# Fitting an antibody to a charged helical surface

How can a binder grip a surface where charged and oily side chains lie side by side? Lysine and arginine offer both charged tips and long hydrocarbon stems, while the acids and nonpolar groups around them call for different partners. This is the problem posed by a mostly helical site on a calcium-binding domain from Hexamita inflata, and the binder is an antibody Fv.

Target sequence: MPKYSIEQFENMFKEADVNKDHKISLPEIISYLLSKSMKVNEDRTKKYFAMFDKDQSQYLDIKEWVRLMEVLYGDE

Starting antibody: VH: QVQLVQSGAEVKKPGASVKVSCKAFGYNFTDDEIHWVRQAPGQGLEWVGWIDPDSGLTNYAQKFQGRVTMTRDTSISTAYMELSRLRSDDTAVYYCARFDWLRAKFDIWGQGTMVTVSS VL: DIQMTQSPSSVSASVGDRVTIACRASESVFRYLNWYQQRPGKAPQLLIYAAKRLQSGVPSRFSGSGSGTDFTLTINSLQPEDFATYYCQQGLGYPFTFGGGTKLEIK

Co-folded model of the target and the binder:
Amino acid sequence: MPKYSIEQFENMFKEADVNKDHKISLPEIISYLLSKSMKVNEDRTKKYFAMFDKDQSQYLDIKEWVRLMEVLYGDE
Amino acid sequence: QVQLVQSGAEVKKPGASVKVSCKAFGYNFTDDEIHWVRQAPGQGLEWVGWIDPDSGLTNYAQKFQGRVTMTRDTSISTAYMELSRLRSDDTAVYYCARFDWLRAKFDIWGQGTMVTVSS
Amino acid sequence: DIQMTQSPSSVSASVGDRVTIACRASESVFRYLNWYQQRPGKAPQLLIYAAKRLQSGVPSRFSGSGSGTDFTLTINSLQPEDFATYYCQQGLGYPFTFGGGTKLEIK
Repeated sequence: MPKYSIEQFENMFKEADVNKDHKISLPEIISYLLSKSMKVNEDRTKKYFAMFDKDQSQYLDIKEWVRLMEVLYGDE
Repeated sequence: QVQLVQSGAEVKKPGASVKVSCKAFGYNFTDDEIHWVRQAPGQGLEWVGWIDPDSGLTNYAQKFQGRVTMTRDTSISTAYMELSRLRSDDTAVYYCARFDWLRAKFDIWGQGTMVTVSS
Repeated sequence: DIQMTQSPSSVSASVGDRVTIACRASESVFRYLNWYQQRPGKAPQLLIYAAKRLQSGVPSRFSGSGSGTDFTLTINSLQPEDFATYYCQQGLGYPFTFGGGTKLEIK
């Protein structure tokens, strides 16, 4: 998978946030990733979504999204 | 210069409460989380919890749930940690530290506040 | 909680020596592993973040390596000011956790 920059992940958030409410739910994340033909491990995505959802709102803000994307698709 | 400056040392009796302050200088206080970490004499570092200065949202280590309260006053760029029902094993230096979420690091630490709990 | 195990707990070394300190996480923390130096009576200071990135102002004799669960801090050509306690810390998720520390003492 190509290496992504933080800015690239931020731009993906803005694209995925169709209603412009500055947050994204787990179903929206999975739908977005599938629409981009990215490999999705739903159990892994759910695990780290829950870990980074600091207020347990069932949504991630852009900073939490970047962390999730780095864990799922970033270099180790 | 970016720095965190903490309130002075405190001596308390068991059962009392202590409130430590942490004033931020040289950056926008609401941009980054403030975490609290303590260190008992001769011991390692122990994470207590954090506050998001923008929202006021907090998260506490399970060990401190029910005894710690973290607050902030954005008008004076200051975070606070209050620990209640003190006991002798709460004797420690309490540090505040700024957490850069994107880089996942504590890049700025306060000088520490010694809290001594003795009868 | 993600437990961080640090080894050795102490090491004696001489100025000019090369020292390696290990840190192991109980589950993958990816690259979200930091190293701190604490001199006696002082606050911790960040040395290394993201496993291997050198914090600004830190001498190049310090280096970090590893990812996932196994990490190493290396100090090449020890200097007198390097005799301190070193801590690893995972920054992946709450609660953030620290290794138990490694005290580096002069031989």

All structures and outcomes here are computed rather than measured, with changes in binding read from how a structure prediction model rates each variant's interface.

Numbering runs sequentially along each chain. Antibody residues are marked heavy or light, and unmarked residues belong to the target. Each round is compared with the parent sequence, the best design up to that point.

At the start, heavy E33, heavy W50 and heavy L57 gather around K54 in a target loop. Heavy W101 lies against helical K63 and R67, light F30 covers R44, Y48 and V71, and light R31 pairs with E70.

## CDR-H3 and the loops around it

Problem: Round 1 combines heavy L102I in CDR-H3 with light F30W in CDR-L1. How does the pair fare?

Solution: It is predicted to bind far worse, and the parent sequence stays. Beforehand, heavy L102 only grazes V66, while light F30 rests on R44, Y48 and V71. The variant cannot be placed reliably on the target. The larger ring may not fit, but this round cannot separate the mutations.

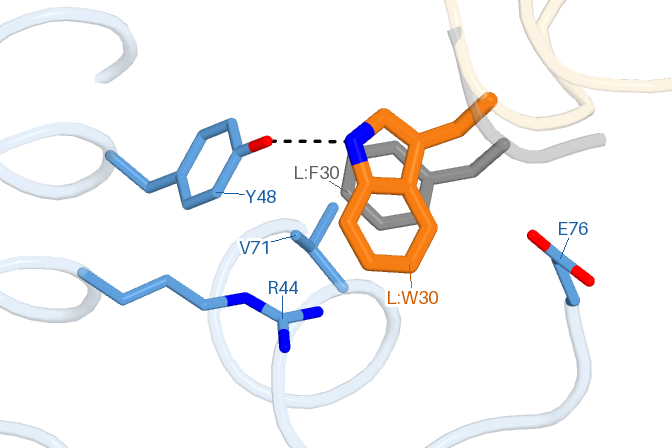
Light F30W near R44, Y48, V71 and E76, with the old side chain gray, the new one orange and target residues blue. These views use one predicted model apiece and draw its polar contacts as dashes; the text counts only contacts that most of the models share.

Problem: What happens in round 2, when heavy L102I accompanies heavy D52E in CDR-H2?

Solution: The result is a predicted gain, and both mutations carry forward. Heavy D52 hardly reaches K54, whereas glutamate, one methylene longer, forms a salt bridge with it. Heavy I102 gains a backbone hydrogen bond to R67, as light G91 and light L92 lose theirs. The longer acid plausibly helps, though neither mutation is isolated.

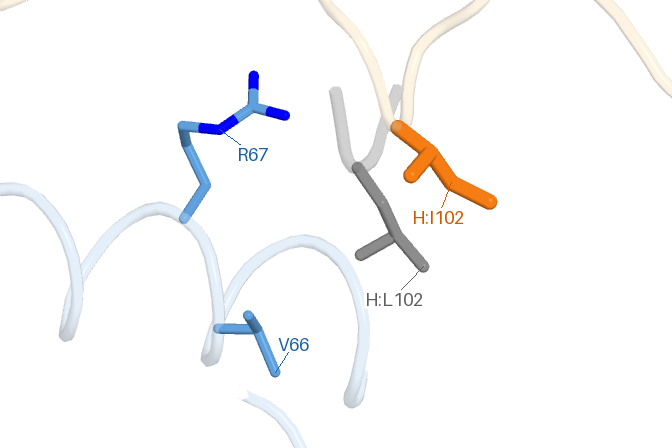
Heavy L102I beside target V66 and R67.

Problem: Round 3 reverses a CDR-H2 charge with heavy D54K and shrinks a CDR-H3 ring with heavy W101F. What follows?

Solution: The variant outperforms in silico and becomes the parent sequence. Heavy position 54 has no stable target contact before or after. Heavy F101 keeps tryptophan's packing against K63, E64 and R67 and its backbone hydrogen bond to R67, and also reaches K54.

Nearby, heavy I102 trades its R67 bond for packing on I6 and K63, light G91 regains its R67 bond, and light E27 loses a salt bridge with K47. The smaller ring may let the loop settle better, but the charge reversal could contribute.

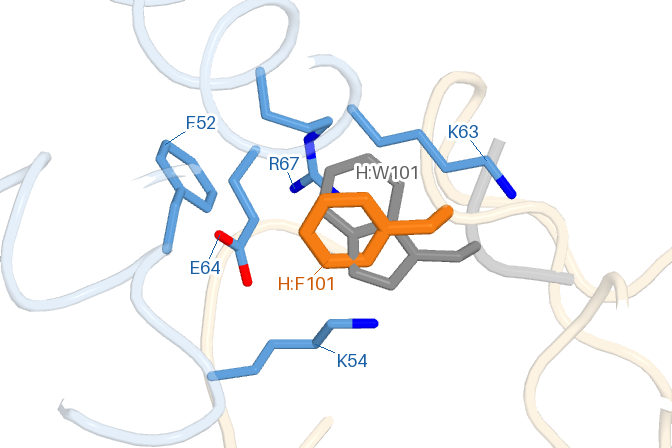
Heavy W101F among target F52, K54, K63, E64 and R67.

Problem: How does heavy A104W, which adds bulk to CDR-H3, do in round 4?

Solution: This variant is expected to be a much weaker binder and is dropped. Alanine only brushes R67. Tryptophan packs against it, but heavy F101 loses its K54 contact and its bond to R67, and heavy I102 leaves K63. The new ring seems to make room by displacing its neighbours.

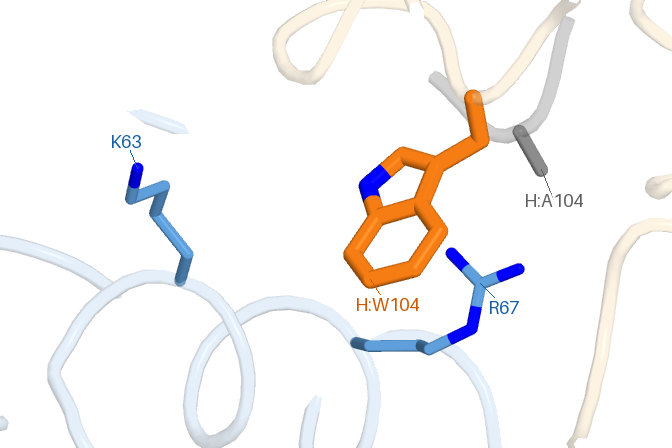
Heavy A104W beside target K63 and R67.

## The R67 helix and the K54 loop

Problem: Round 5 removes a hydroxyl from CDR-L1 with light Y32F. What is the effect?

Solution: The design is predicted to bind better, and the mutation is kept. Tyrosine lies against R67, while phenylalanine lies against V71. A wholly nonpolar ring probably suits the valine, and it has no hydroxyl that needs water or a bonding partner.

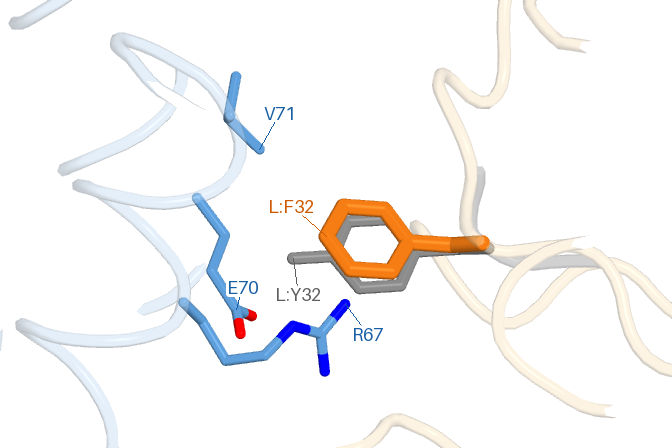
Light Y32F with target R67, E70 and V71.

Problem: In round 6, heavy L57K puts a positive charge in CDR-H2. How does it compare?

Solution: It is inferior by the score, so leucine stays. Heavy L57 leans on K54 and D55. Lysine packs against D55 and forms a salt bridge with it, but loses K54. An exposed ion pair may not repay the lost nonpolar contact, especially with positive K54 so near.

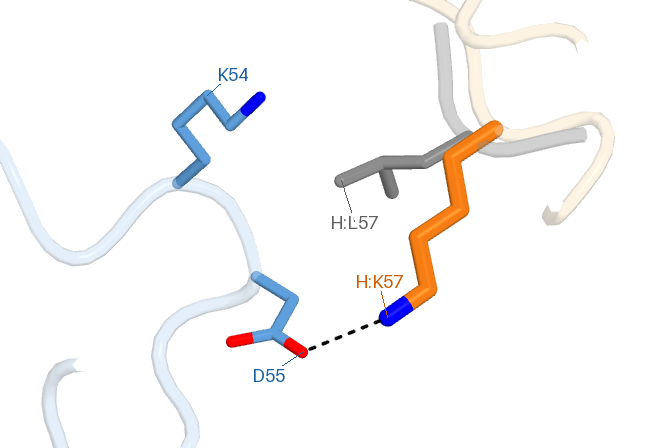
Heavy L57K next to target K54 and D55.

Problem: What does restoring tryptophan alone, through heavy F101W, do in round 7?

Solution: It brings a large predicted loss, and phenylalanine is retained. Tryptophan keeps the smaller ring's contacts, adding packing on F52 and a hydrogen bond to the K63 backbone, while heavy R103 loses I6. These contacts hardly explain so large a drop, though the bulkier ring may strain the loop's fit.

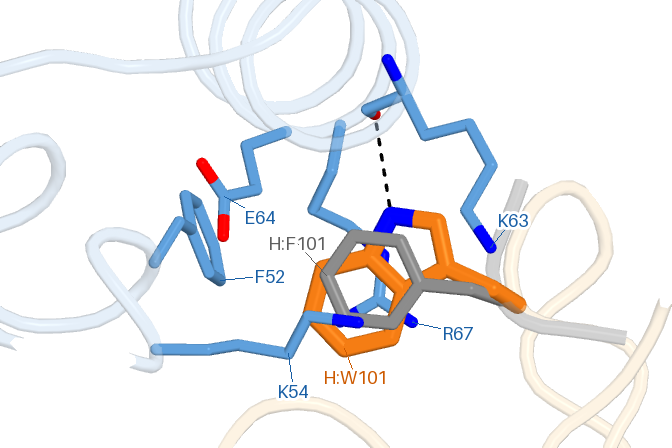
Heavy F101W among target F52, K54, K63, E64 and R67.

## The light-chain loops and their heavy-chain neighbours

Problem: Round 8 introduces light G91W in CDR-L3. What comes of replacing the smallest residue with the largest?

Solution: The variant underperforms badly in silico and is set aside. Light G91 bonds to R67 through its backbone, and with tryptophan no dependable bound arrangement emerges. The position may lack room, or may need a backbone shape that glycine adopts easily.

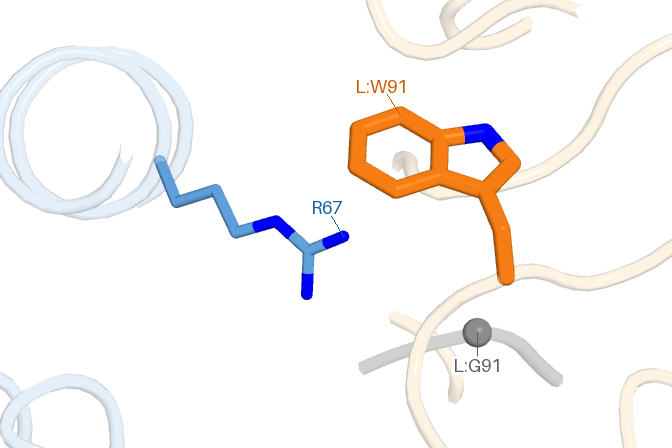
Light G91W near target R67.

Problem: How do light R31K in CDR-L1 and light Y94F in CDR-L3 perform together in round 9?

Solution: Predicted binding is about the same, and the parent sequence stands. Lysine preserves arginine's salt bridge with E70 but not its contact with D75. Light Y94 only skims K54, and phenylalanine finds no lasting partner. Keeping the charge pair may be enough here.

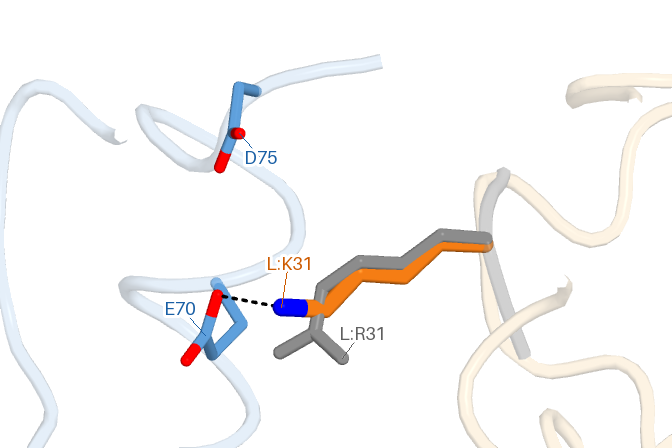
Light R31K with target E70 and D75.

Problem: Round 10 joins heavy L57D in CDR-H2 to light F32Y in CDR-L1. What do these more polar side chains do?

Solution: The pair is predicted to bind far worse, and neither is kept. Aspartate gives up leucine's packing on K54 and D55 and puts a negative charge close to D55, where repulsion is likely. Tyrosine leaves V71, packs against R67 and hydrogen-bonds to R67 and E70. It also undoes round 5, so both mutations may contribute.

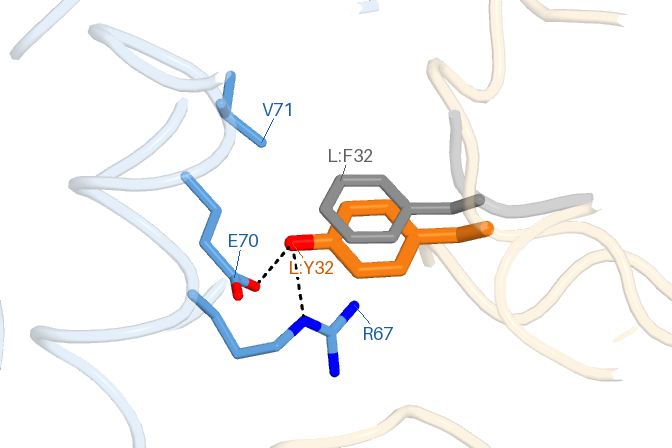
Light F32Y beside target R67, E70 and V71.

Problem: What results in round 11 from heavy F99S in CDR-H3 with light R53I in CDR-L2?

Solution: A large predicted loss results, leaving the parent sequence in place. Heavy F99 has only glancing contact with R67, as does light R53 with P2, and neither replacement holds onto the target. Heavy I102 gains V66 and light R31 gains G74, while light L92 loses M51. One of the original residues may support the loops indirectly, but the contacts do not show which.

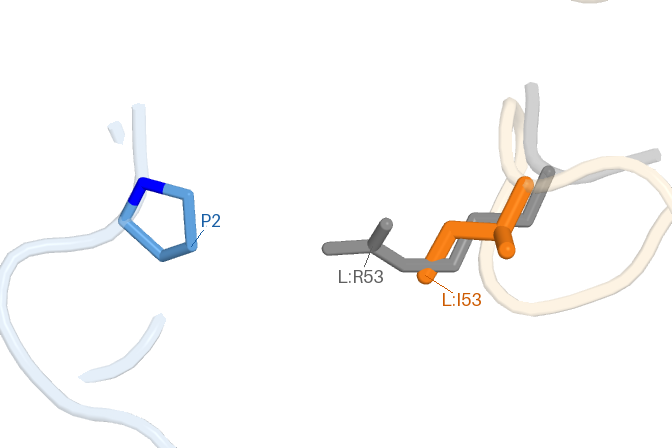
Light R53I near target P2.

## The surface around K54, K63 and R67

Problem: Round 12 places an acid in CDR-H3 with heavy A104E. What is the outcome?

Solution: The variant is far inferior by the score and is discarded. Alanine sits at the edge of R67, so a salt bridge might seem possible, yet the complex cannot be modelled with confidence. Together with round 4, this suggests that the position has room only for a small side chain.

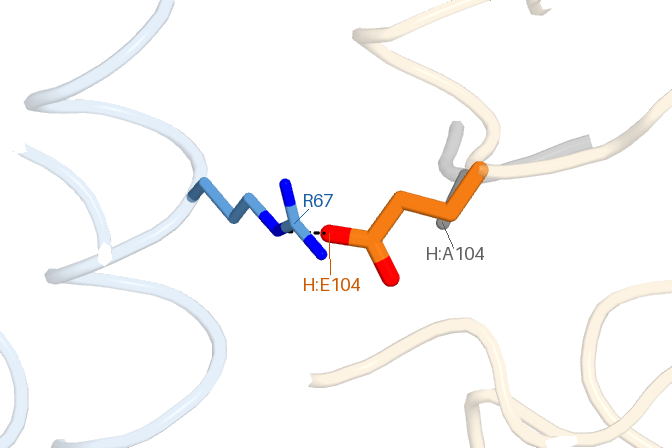
Heavy A104E near target R67.

Problem: In round 13, heavy E52D and heavy F101W restore starting residues in CDR-H2 and CDR-H3. How does that turn out?

Solution: A much weaker binder is expected, and both mutations are rejected. The shorter acid loses the K54 salt bridge and scarcely meets that lysine. Tryptophan adds F52 to phenylalanine's contacts. Because it causes a large predicted loss alone in round 7, the acid's share is uncertain.

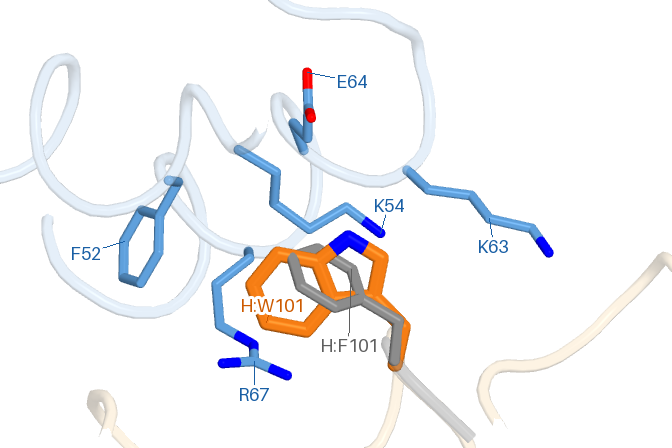
Heavy F101W with target F52, K54, K63, E64 and R67.

Problem: Round 14 pairs light F32Y in CDR-L1 with light R53H in CDR-L2. Where does this variant stand?

Solution: It underperforms in silico and is not carried forward. Tyrosine again exchanges V71 for R67 and hydrogen-bonds to E70, while histidine loses arginine's faint contact with P2. This agrees with a preference for the nonpolar ring, although histidine may play a part.

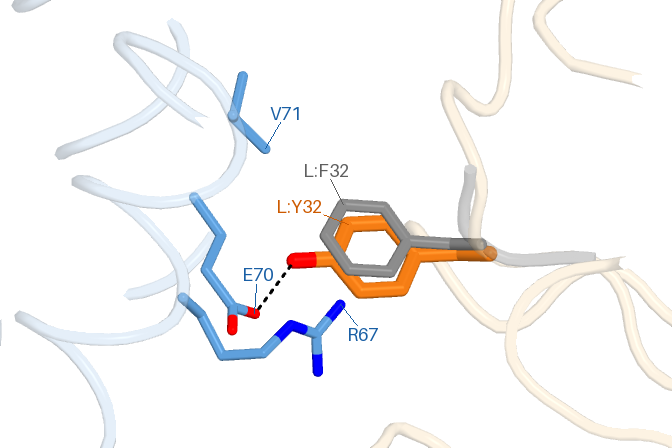
Light F32Y among target R67, E70 and V71.

Problem: What do heavy E52Y in CDR-H2 and heavy F101K in CDR-H3 produce in round 15?

Solution: They produce a large predicted loss, so the parent sequence remains. Tyrosine loses the K54 salt bridge and finds no stable substitute. Lysine keeps the backbone bond to R67 but packs only against K63.

The antibody also shifts. Heavy I102 gains E10 and V66 and heavy R103 pairs with E10, while heavy E33 and heavy W50 release K54 and heavy D31 releases K63. Removing the acid and the ring together appears to undo the hold on K54.

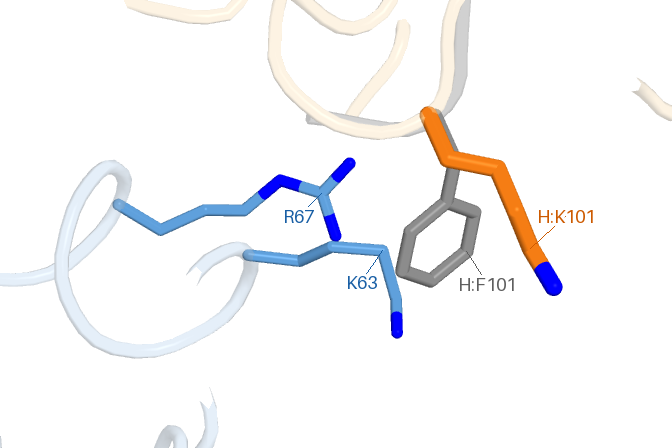
Heavy F101K near target K63 and R67, with the old binder laid onto the new pose.

Problem: Round 16 lengthens an acid in CDR-H1 with heavy D31E. Does it matter?

Solution: Predicted binding is essentially unchanged, and aspartate stays. Both residues hydrogen-bond to K63 through the backbone, which probably explains why side-chain length has little effect.

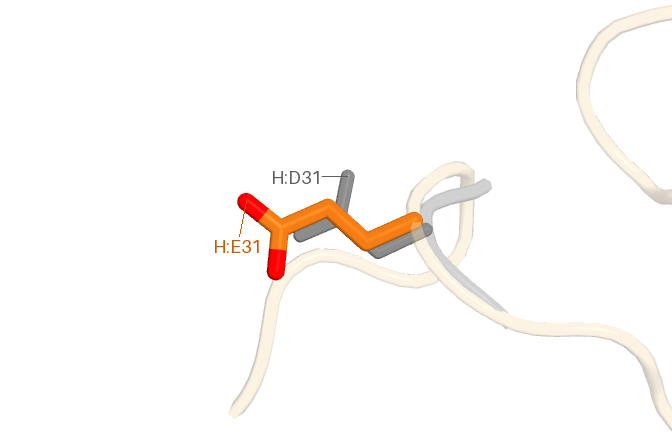
Heavy D31E, with no target residue close enough to be drawn.

Problem: In round 17, heavy I102L moves a side-chain branch in CDR-H3. What does this swap do?

Solution: The variant is predicted to bind worse, so isoleucine is retained. Heavy I102 rests against I6 and K63, whereas leucine rests against K63 and V66. Since the two are isomers, shape is the likely cause, perhaps through the contact with I6.

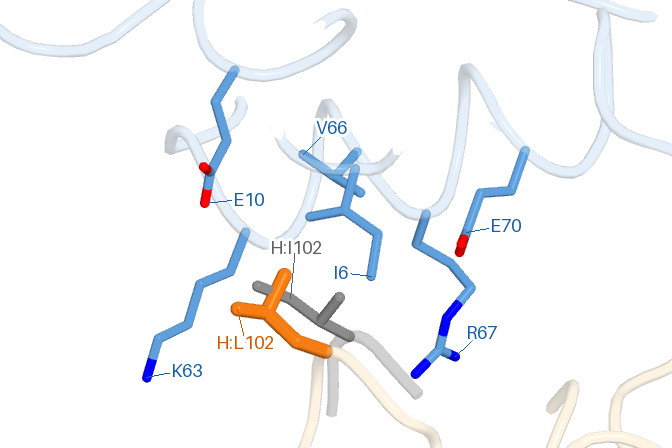
Heavy I102L among target I6, E10, K63, V66, R67 and E70.

## The whole interface

The best design is the parent sequence reached in round 5, carrying heavy D52E, heavy D54K, heavy W101F, heavy L102I and light Y32F. It is predicted to bind far better than the starting antibody, and its interface is modelled with confidence.

Final antibody: VH: QVQLVQSGAEVKKPGASVKVSCKAFGYNFTDDEIHWVRQAPGQGLEWVGWIEPKSGLTNYAQKFQGRVTMTRDTSISTAYMELSRLRSDDTAVYYCARFDFIRAKFDIWGQGTMVTVSS VL: DIQMTQSPSSVSASVGDRVTIACRASESVFRFLNWYQQRPGKAPQLLIYAAKRLQSGVPSRFSGSGSGTDFTLTINSLQPEDFATYYCQQGLGYPFTFGGGTKLEIK

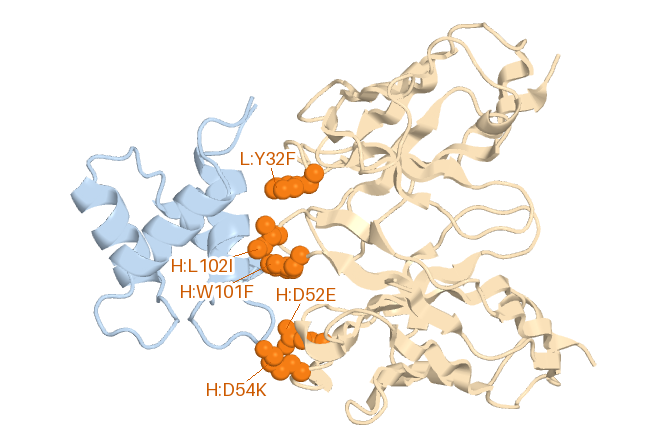
The final complex, with the target pale blue, the binder pale orange and side chains that differ from the start as orange spheres.

The predictions favor closely fitted nonpolar side chains against the helices. Single mutations support phenylalanine at heavy 101, across K54, K63, E64 and R67; isoleucine at heavy 102, against I6 and K63; and phenylalanine at light 32, against V71.

Around K54, the favored design combines acids at heavy 33 and heavy 52 with packing from heavy W50 and heavy L57, although the longer acid at heavy 52 is never tested alone. On the light chain, it keeps light F30 and light L92 against Y48, and a positive residue at light 31 opposite E70. Heavy K54 makes no lasting contact, and its value is unknown.

The predictions argue against enlarging heavy A104 or light G91, putting a charge at heavy 57, or returning to tryptophan at heavy 101 or tyrosine at light 32. Replacing heavy F99 and light R53 together is also disfavored, despite their faint contacts. On this surface, an added hydrogen bond or salt bridge seems worthwhile only when the surrounding packing survives.